The target is [ribosomal protein bS18]-alanine N-acetyltransferase from Atribacterota.

Target sequence: MKPIHLSAVLAIEKKSFPQPWSFSLFISEFSNRLATYLVLRIKRKVIGYIGYWNLFEEAHITTFAIHPDYRRQGYGKILIQYALNLILNQGCHEVFLEVRVSNFPAQNLYHSLGFSPIGIRKKYYNDGEDAIIMKKIIAKEN

Starting minibinder: MSIEDIAEELVREFKGRAREPSFERDVERFLLRMLGKDKEKLKEMARAVMGLFMRTDGQGKSTGEDRELYVKLLSVIIEAIKAQ

Predicted starting complex, target first:
């Protein structure tokens, strides 16, 4: 992700999250040594992004969104698979995320990528919805 | 006092202070005082601080300033681990 992408990323962010990040916050994340932010483009149009933090052997997906008009066309899977490859190359073997219990499309996508539920965080979101904690192990290949 | 208790105290002490010029030095002094140079305790601290961030963010309490605080705290802890 580069500064030239941020206008499109912010537009998707506002459509995807109740508390979207500002431009200045995204810019500050470029110096965050724990974080990696990626965009997915089609013909130079940014249609999605993913962010994760890595700590030791773990990675935590902190944000993931696909532009509404491009959802359920396999683009989310492509973007997450690319991130998982980078995470493995950075020495991480466990990947975690949180997802709303009501967000069945995202849960199904993560399951298809080998994530499994490992717990529930009650009232995790500010509107009181629970989160499913999902984990994927990517170590021990080859 | 548990590593989790110390992590909570660290976050509480430095809340709103991430942009102070002395931030990194003051965090380093805190870590030295509470944990010494014990590499394994410093790793436990890093995991505890990450855990606090993830809970706070999921509850909708995290702001950009909170994210900056947690990033900077983790960065100082990681550098302290590398110095061992």
């Amino acid at each position: 992700m580069k500064p030239i992408h941020l206008s499109a990323v912010l537009a998707i962010e506002k459509k995807s999250f109740p508390q979207p990040w500002s431009f200045s916050l995204f810019i500050s994340e470029f110096s965050n040594r724990l974080a990696t932010y990626l965009v997915l483009r089609i013909k130079r149009k940014v249609i999605g992004y993913i962010g994760y933090w890595n700590l030791f052997e773990e990675a935590h997906i902190t944000t993931f969104a696909i532009h509404p008009d491009y959802r359920r066309q396999g683009y989310g899977k492509i973007l997450i698979q690319y991130a998982l490859n980078l995470i493995l190359n950075q020495g991480c073997h466990e990947v975690f995320l949180e997802v709303r219990v009501s967000n069945f499309p995202a849960q199904n996508l993560y399951h298809s990528l080998g994530f499994s539920p490992i717990g529930i965080r009650k009232k995790y979101y500010n509107d009181g919805e629970d989160a499913i904690i999902m984990k994927k192990i990517i170590a021990k290949e080859n | 006092m548990s590593i989790e208790d110390i992590a909570e105290e660290l976050v509480r002490e430095f809340k709103g202070r991430a942009r102070e010029p002395s931030f990194e030095r003051d965090v380093e002094r805190f870590l030295l005082r509470m944990l010494g140079k014990d590499k394994e305790k410093l790793k436990e601290m890093a995991r505890a601080v990450m855990g606090l961030f993830m809970r706070t963010d999921g509850q909708g309490k995290s702001t950009g300033e909170d994210r900056e605080l947690y990033v900077k705290l983790l960065s100082v802890i990681i550098e302290a681990i590398k110095a061992q």

None of these binders was made or assayed, so all structures and outcomes are computed predictions.

## Variant 1: Lys82→Tyr

Lys82, on the binder's helix 4, sat near the like-charged target Arg33. With tyrosine there, the variant was about level with the start by the score, and the start remained the incumbent. The complex could not be modelled with confidence, so the contacts offered no explanation.

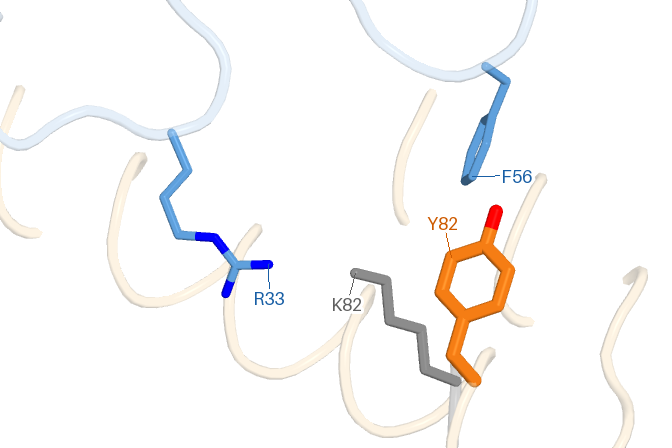
Lys82→Tyr, with the old side chain in gray, the new one in orange, and target Arg33 and Phe56 in blue. Here and below, any dashes link polar atoms that lie close in one sampled model; a bond that most other predictions lack is treated as absent in the text.

## Variant 2: Gly58→Gln

On helix 3, binder Gly58 only grazed the target loop at Tyr124, Tyr125 and Asn126. Glutamine proved far superior by the score, and this variant became the incumbent.

Gln58 packed against both tyrosines, and its backbone hydrogen-bonded to that of Asn126. The binder also shifted: its Lys39 and Lys43 formed salt bridges with target Glu57, and its Arg47 reached target Phe96. In exchange, binder Lys43 and Ala46 left target Phe56, and Ala46 also left target Leu55. Glutamine probably filled empty space beside the aromatic rings, and it also favors a helix more than glycine does.

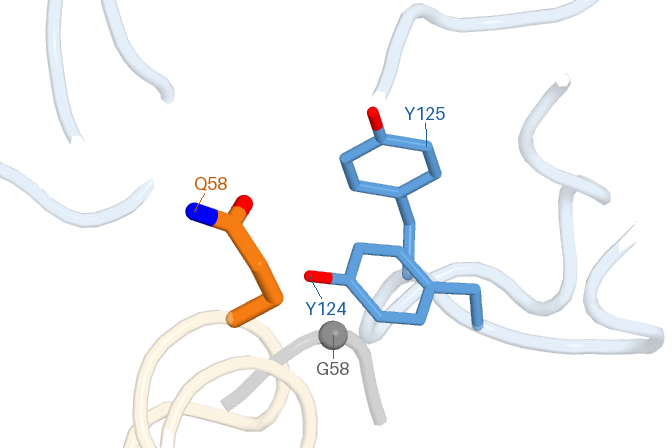
Gly58→Gln beside target Tyr124 and Tyr125.

## Variant 3: Gln59→Ile

Binder Gln59 hydrogen-bonded to the backbone of target Lys123 and Tyr124. The score placed the isoleucine variant as far inferior to the incumbent. Ile59 rested on target Asn126 instead, and binder Arg55 lost its bond to the backbone of target Lys122, although binder Met54 and Arg67 gained contacts. A branched, nonpolar side chain probably suited this stretch of polar backbone poorly.

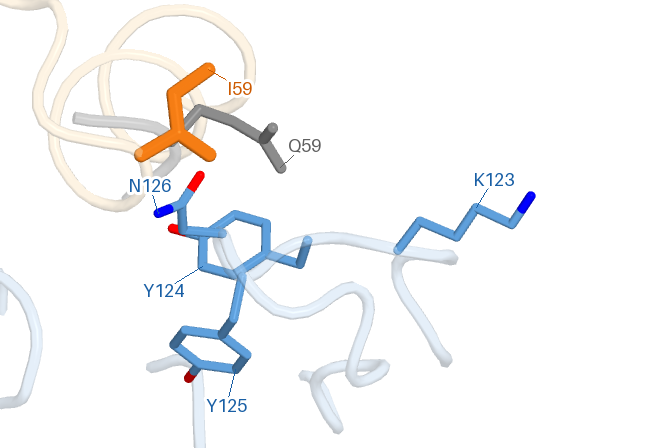
Gln59→Ile with the target loop from Lys123 to Asn126.

## Variant 4: Gln58→Met

The incumbent's Gln58 lay against target Tyr124 and Tyr125 and shared a backbone hydrogen bond with Asn126. Methionine was inferior by the score, so glutamine stayed. Met58 still touched both tyrosines, but the backbone bond disappeared, as did contacts elsewhere, including that of binder Arg47 with target Phe96. Filling the space was apparently only part of the job, and a polar tip may sit better beside this loop.

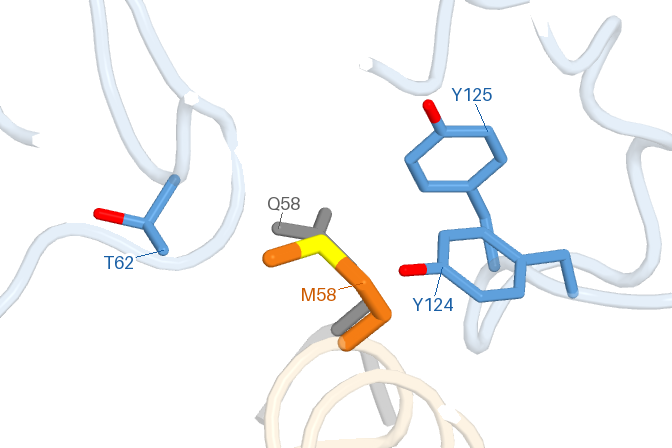
Gln58→Met with target Thr62, Tyr124 and Tyr125.

## Variant 5: Leu74→Arg

Leu74, on binder helix 4, nestled against target Leu34, Trp53 and Leu55. Substituting arginine made the design far inferior by the score. No reliable pose emerged, but the cost of pushing a charge into a hydrophobic patch is a plausible cause.

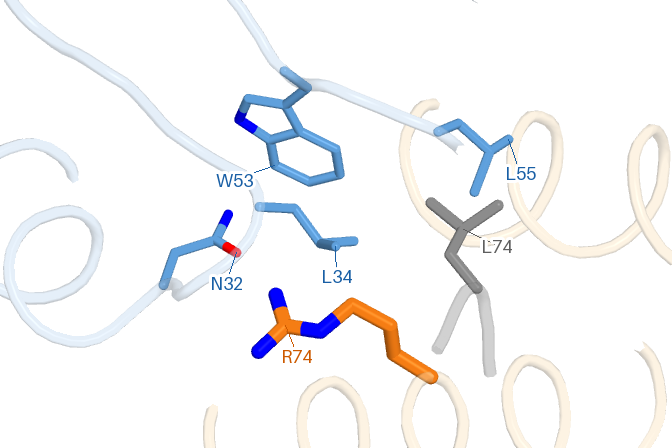
Leu74→Arg with target Asn32, Leu34, Trp53 and Leu55.

## Variant 6: Leu74→Met

Here methionine replaced the same leucine facing target Leu34, Trp53 and Leu55. By the score, the result was far inferior to the incumbent. Met74 reached Leu34 and Trp53 but missed Leu55. The binder also lost its Lys39 salt bridge, its Arg47 contact with target Phe96 and its Arg55 bond to target Lys123. Such scattered losses suggest that, in this background, methionine altered how the whole binder sat.

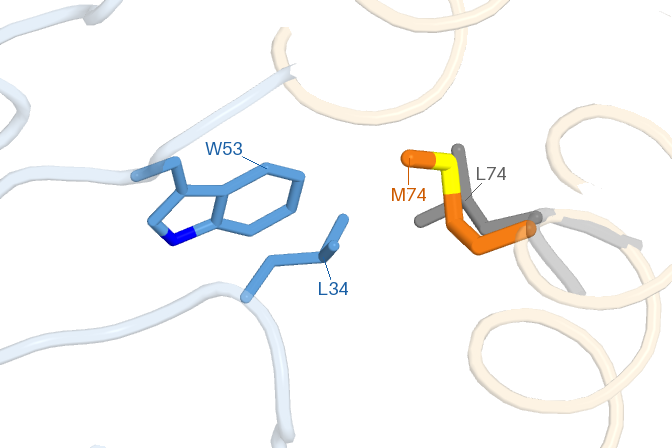
Leu74→Met near target Leu34 and Trp53, with the old binder overlaid on the new pose.

## Variant 7: Lys82→Leu

In the incumbent, binder Lys82 leaned on target Phe56. Leucine came out inferior by the score and was dropped. It preserved that contact, and binder Arg67 gained one with target Glu29, but the salt bridge from binder Lys39 to target Glu57 was lost. Lysine's aliphatic stem may already have supplied the useful packing, though the local contacts did not explain the decline.

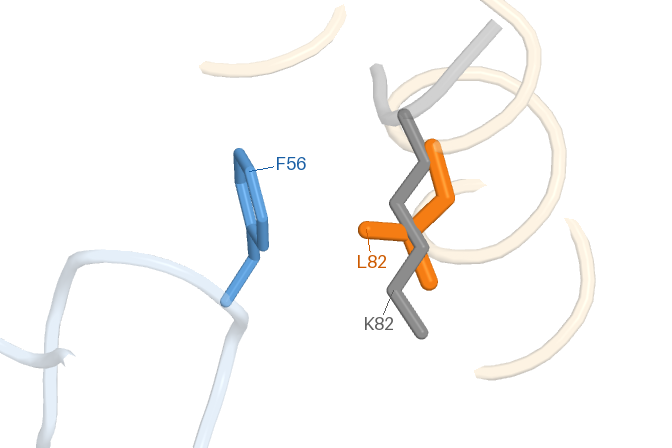
Lys82→Leu beside target Phe56.

## Variant 8: Arg55→Glu

Binder Arg55 hydrogen-bonded to the backbone of target Lys122 and Lys123 and lay against Tyr124. Reversing its charge gave a far inferior variant by the score. Glu55 only brushed target Arg121 and Tyr124, and the binder's Lys39 salt bridge disappeared. An acid might look attractive near this basic stretch, but arginine's value probably lay in its reach and in donating hydrogen bonds to backbone carbonyls, which glutamate cannot do.

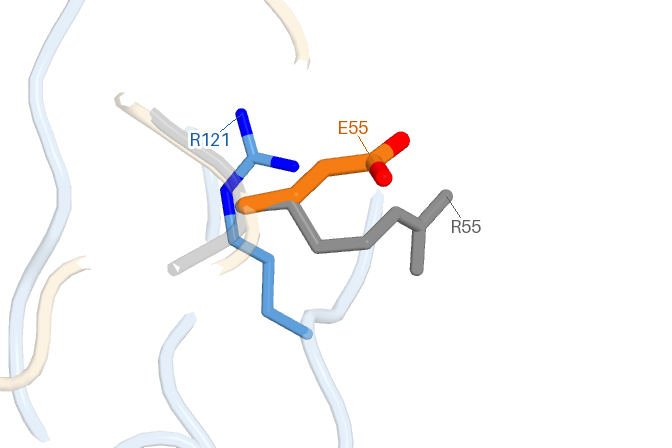
Arg55→Glu near target Arg121, with the old binder overlaid on the new pose.

## Variant 9: Lys82→Asp

This substitution put a short acid where binder Lys82 had touched target Phe56. It was far inferior to the incumbent by the score, and its placement on the target was uncertain. Aspartate offers an aromatic ring less nonpolar surface than lysine, leucine or tyrosine and is a poor helix former, either of which may have mattered.

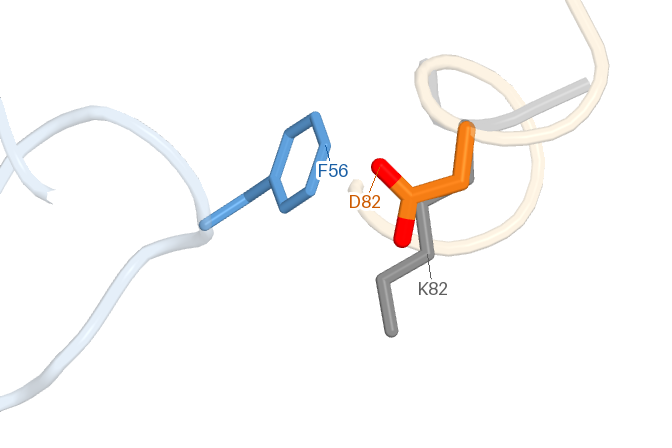
Lys82→Asp near target Phe56, with the variant overlaid on the earlier design's pose.

## Variant 10: Met54→Ile

Met54, on binder helix 3, packed against target Thr62 and Tyr124. Isoleucine ranked far inferior by the score, leaving the incumbent unchanged. Without a trustworthy pose the reason is a guess, but the site may need a long, flexible side chain more than hydrophobicity alone.

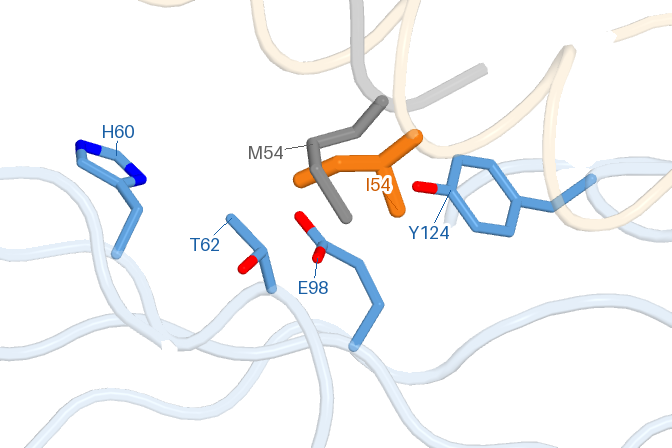
Met54→Ile with target His60, Thr62, Glu98 and Tyr124.

## Variant 11: Asp57→Val

Binder Asp57 both touched and hydrogen-bonded to target Trp21. Valine was superior by the score and joined Gln58 in the new incumbent. Val57 kept the packing without the hydrogen bond. Elsewhere, binder Lys43 gained contact with target Glu58, while binder Leu74 lost target Leu34. The indole probably favored a nonpolar neighbor, since a hydrogen bond may not repay the cost of stripping water from a carboxylate.

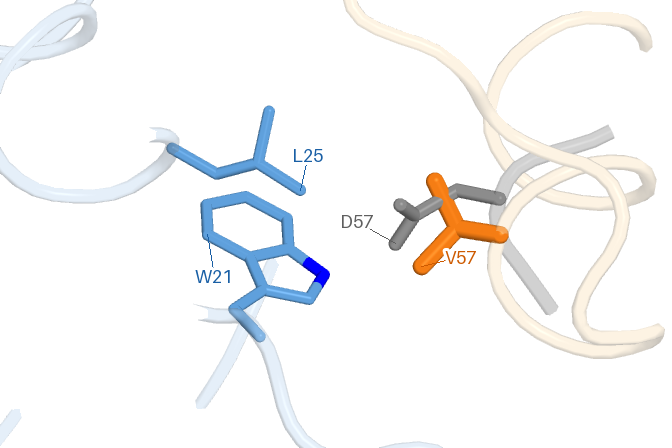
Asp57→Val with target Trp21 and Leu25.

## Variant 12: Arg47→Lys

Arg47 of the binder formed a salt bridge with target Glu58 and lay against Phe96. The swap to lysine was far inferior by the score. Lys47 retained the salt bridge but lost Phe96. Binder Lys43 and Ala46 moved onto target Phe56, while binder Lys39 and Met54 lost target Glu57 and Tyr124, respectively. Charge alone seemed insufficient, perhaps because arginine's flat guanidinium group can serve an acid and an aromatic ring together.

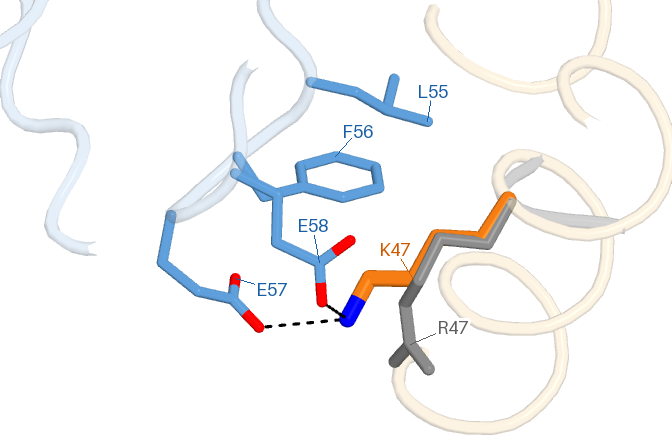
Arg47→Lys near target Leu55, Phe56, Glu57 and Glu58, with the old binder overlaid on the new pose.

## Variant 13: Gln59→His

Histidine replaced binder Gln59, which bonded to the backbone of target Lys123 and Tyr124. Against the incumbent, this was far inferior by the score. His59 kept the Tyr124 bond, touched target Tyr125 and Asn126, and hydrogen-bonded to the latter. However, the Lys123 bond went, along with contacts made by binder Lys39, Lys43 and Arg47. Accommodating the ring may have displaced the rest of helix 3.

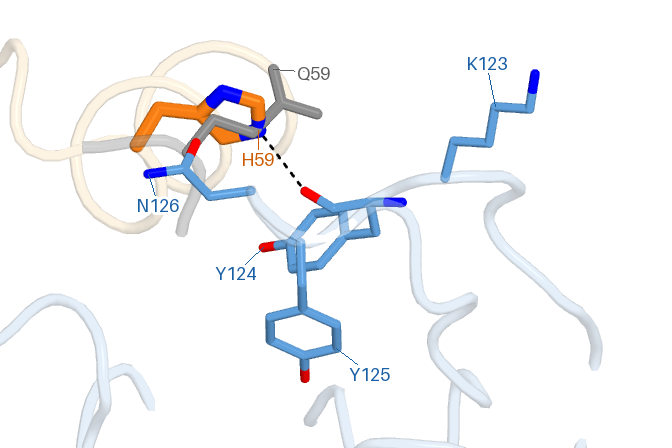
Gln59→His with target Lys123, Tyr124, Tyr125 and Asn126.

## Variant 14: Leu74→Met with Val57 present

Binder Leu74 now touched target Trp53 and Leu55 but no longer Leu34. In this setting methionine was superior by the score, and it was carried forward.

Met74 spanned Leu34, Trp53 and Leu55. Binder Val57 also reached target Leu25, binder Val71 met target Asn32, and binder Arg67 traded its salt bridge with target Glu29 for a hydrogen bond to Ser24. The only sequence difference from variant 6 was Val57, so the effect of methionine depended on a residue in another helix. Valine may have seated the binder so that the longer side chain could cover the whole patch.

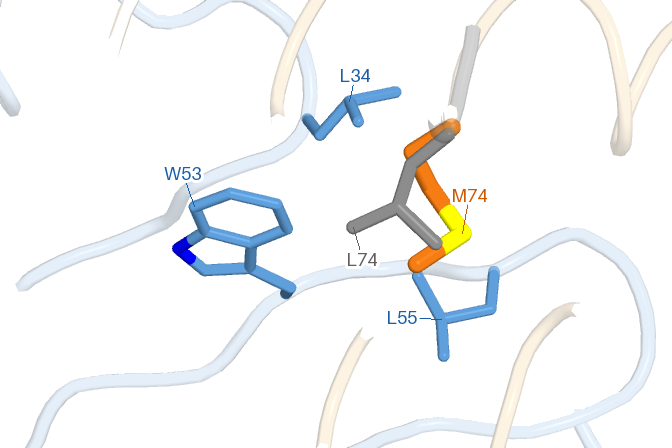
Leu74→Met with target Leu34, Trp53 and Leu55.

## Variant 15: Gln59→Ser

The incumbent's Gln59 hydrogen-bonded to the backbone of target Lys123. The score hardly distinguished serine from glutamine, which was retained. Ser59 only skimmed target Gln19 and Asn126, and binder Arg55 and Gln58 lost their bonds to target Lys123 and Asn126, respectively. This suggests that glutamine's hydrogen bond was dispensable here, and that isoleucine and histidine had suffered mainly from their shapes.

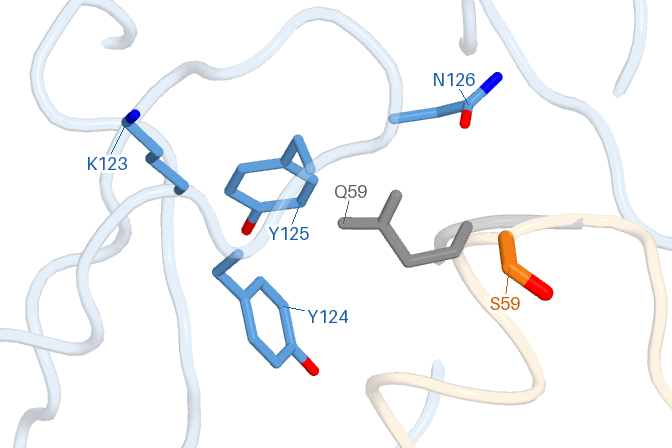
Gln59→Ser beside the target loop from Lys123 to Asn126.

## Variant 16: Arg67→His

On binder helix 4, Arg67 hydrogen-bonded to target Ser24 and Ser28 and touched Leu25. Histidine yielded a superior design by the score, which took over as the incumbent. His67 packed against Ser28 and hydrogen-bonded to target Glu29, with no contact changes elsewhere. A compact polar ring may fit this target helix while giving up less conformational freedom than arginine.

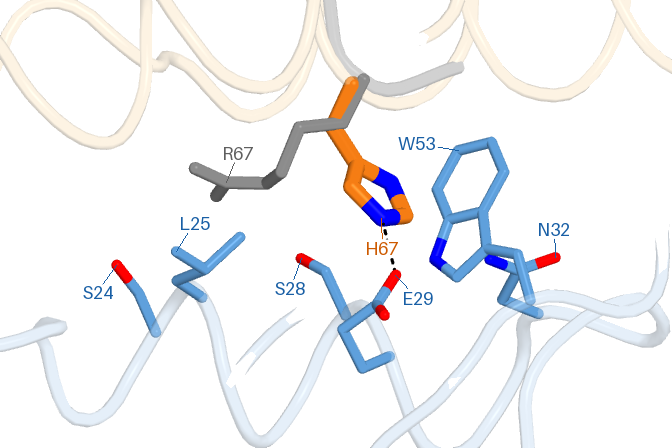
Arg67→His with target Ser24, Leu25, Ser28, Glu29, Asn32 and Trp53.

## Variant 17: Val57→Ile

Binder Val57 sat against target Trp21 and Leu25. Isoleucine roughly tied with it by the score, so valine stayed. Ile57 had the same partners, and binder Gln59 gained a bond to the backbone of target Tyr125. Valine probably covered the useful nonpolar surface already.

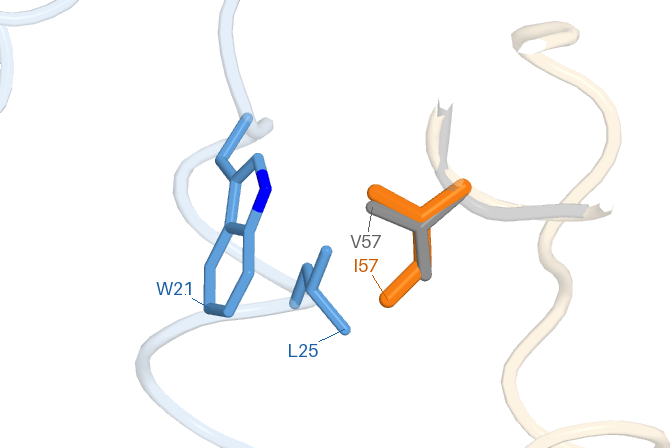
Val57→Ile beside target Trp21 and Leu25.

## The best design and what the predictions favor

The best design was variant 16, carrying Asp57→Val + Gly58→Gln + Arg67→His + Leu74→Met. It was far superior to the start by the score, and its interface was predicted with confidence.

Final sequence: MSIEDIAEELVREFKGRAREPSFERDVERFLLRMLGKDKEKLKEMARAVMGLFMRTVQQGKSTGEDHELYVKLMSVIIEAIKAQ

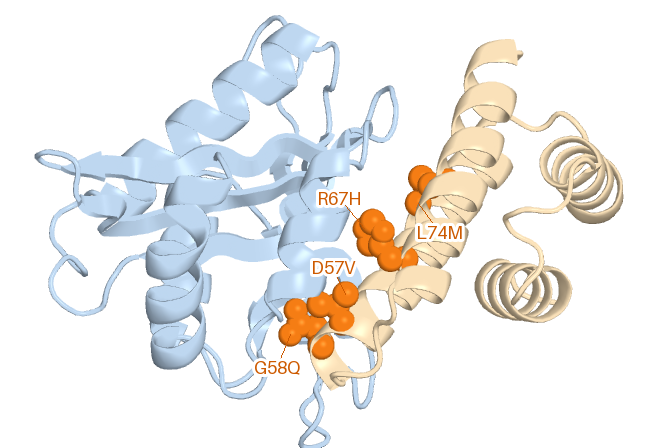
The final complex, with the target in pale blue, the binder in pale orange and the side chains that differ from the start as orange spheres.

On binder helix 3, the predictions favor close engagement of the target loop from Lys122 to Asn126. That calls for flexible Met54 against Tyr124, Arg55 bonding to the loop backbone, and Gln58 against the tyrosines. Binder position 57 is best given valine or isoleucine for target Trp21 and Leu25. Earlier in the helix, Arg47 is preferred for target Glu58 and Phe96, while binder Lys39 and Lys43 pair with target Glu57.

On helix 4, they favor histidine at 67 for target Ser28 and Glu29, lysine at 82 beside target Phe56, and a hydrophobic residue at 74 for target Leu34, Trp53 and Leu55. Methionine was preferred there only with Val57 present. Binder Met50, Phe53, Val71, Ile78 and Ile81 complete the modelled nonpolar face, though none was varied.

The predictions argue against arginine at binder position 74, acids at 55, 57 or 82, leucine at 82, glycine or methionine at 58, and isoleucine or histidine at 59. They also disfavor the seemingly conservative Met54→Ile and Arg47→Lys, where this target appears to need a particular shape as well as the matching chemistry.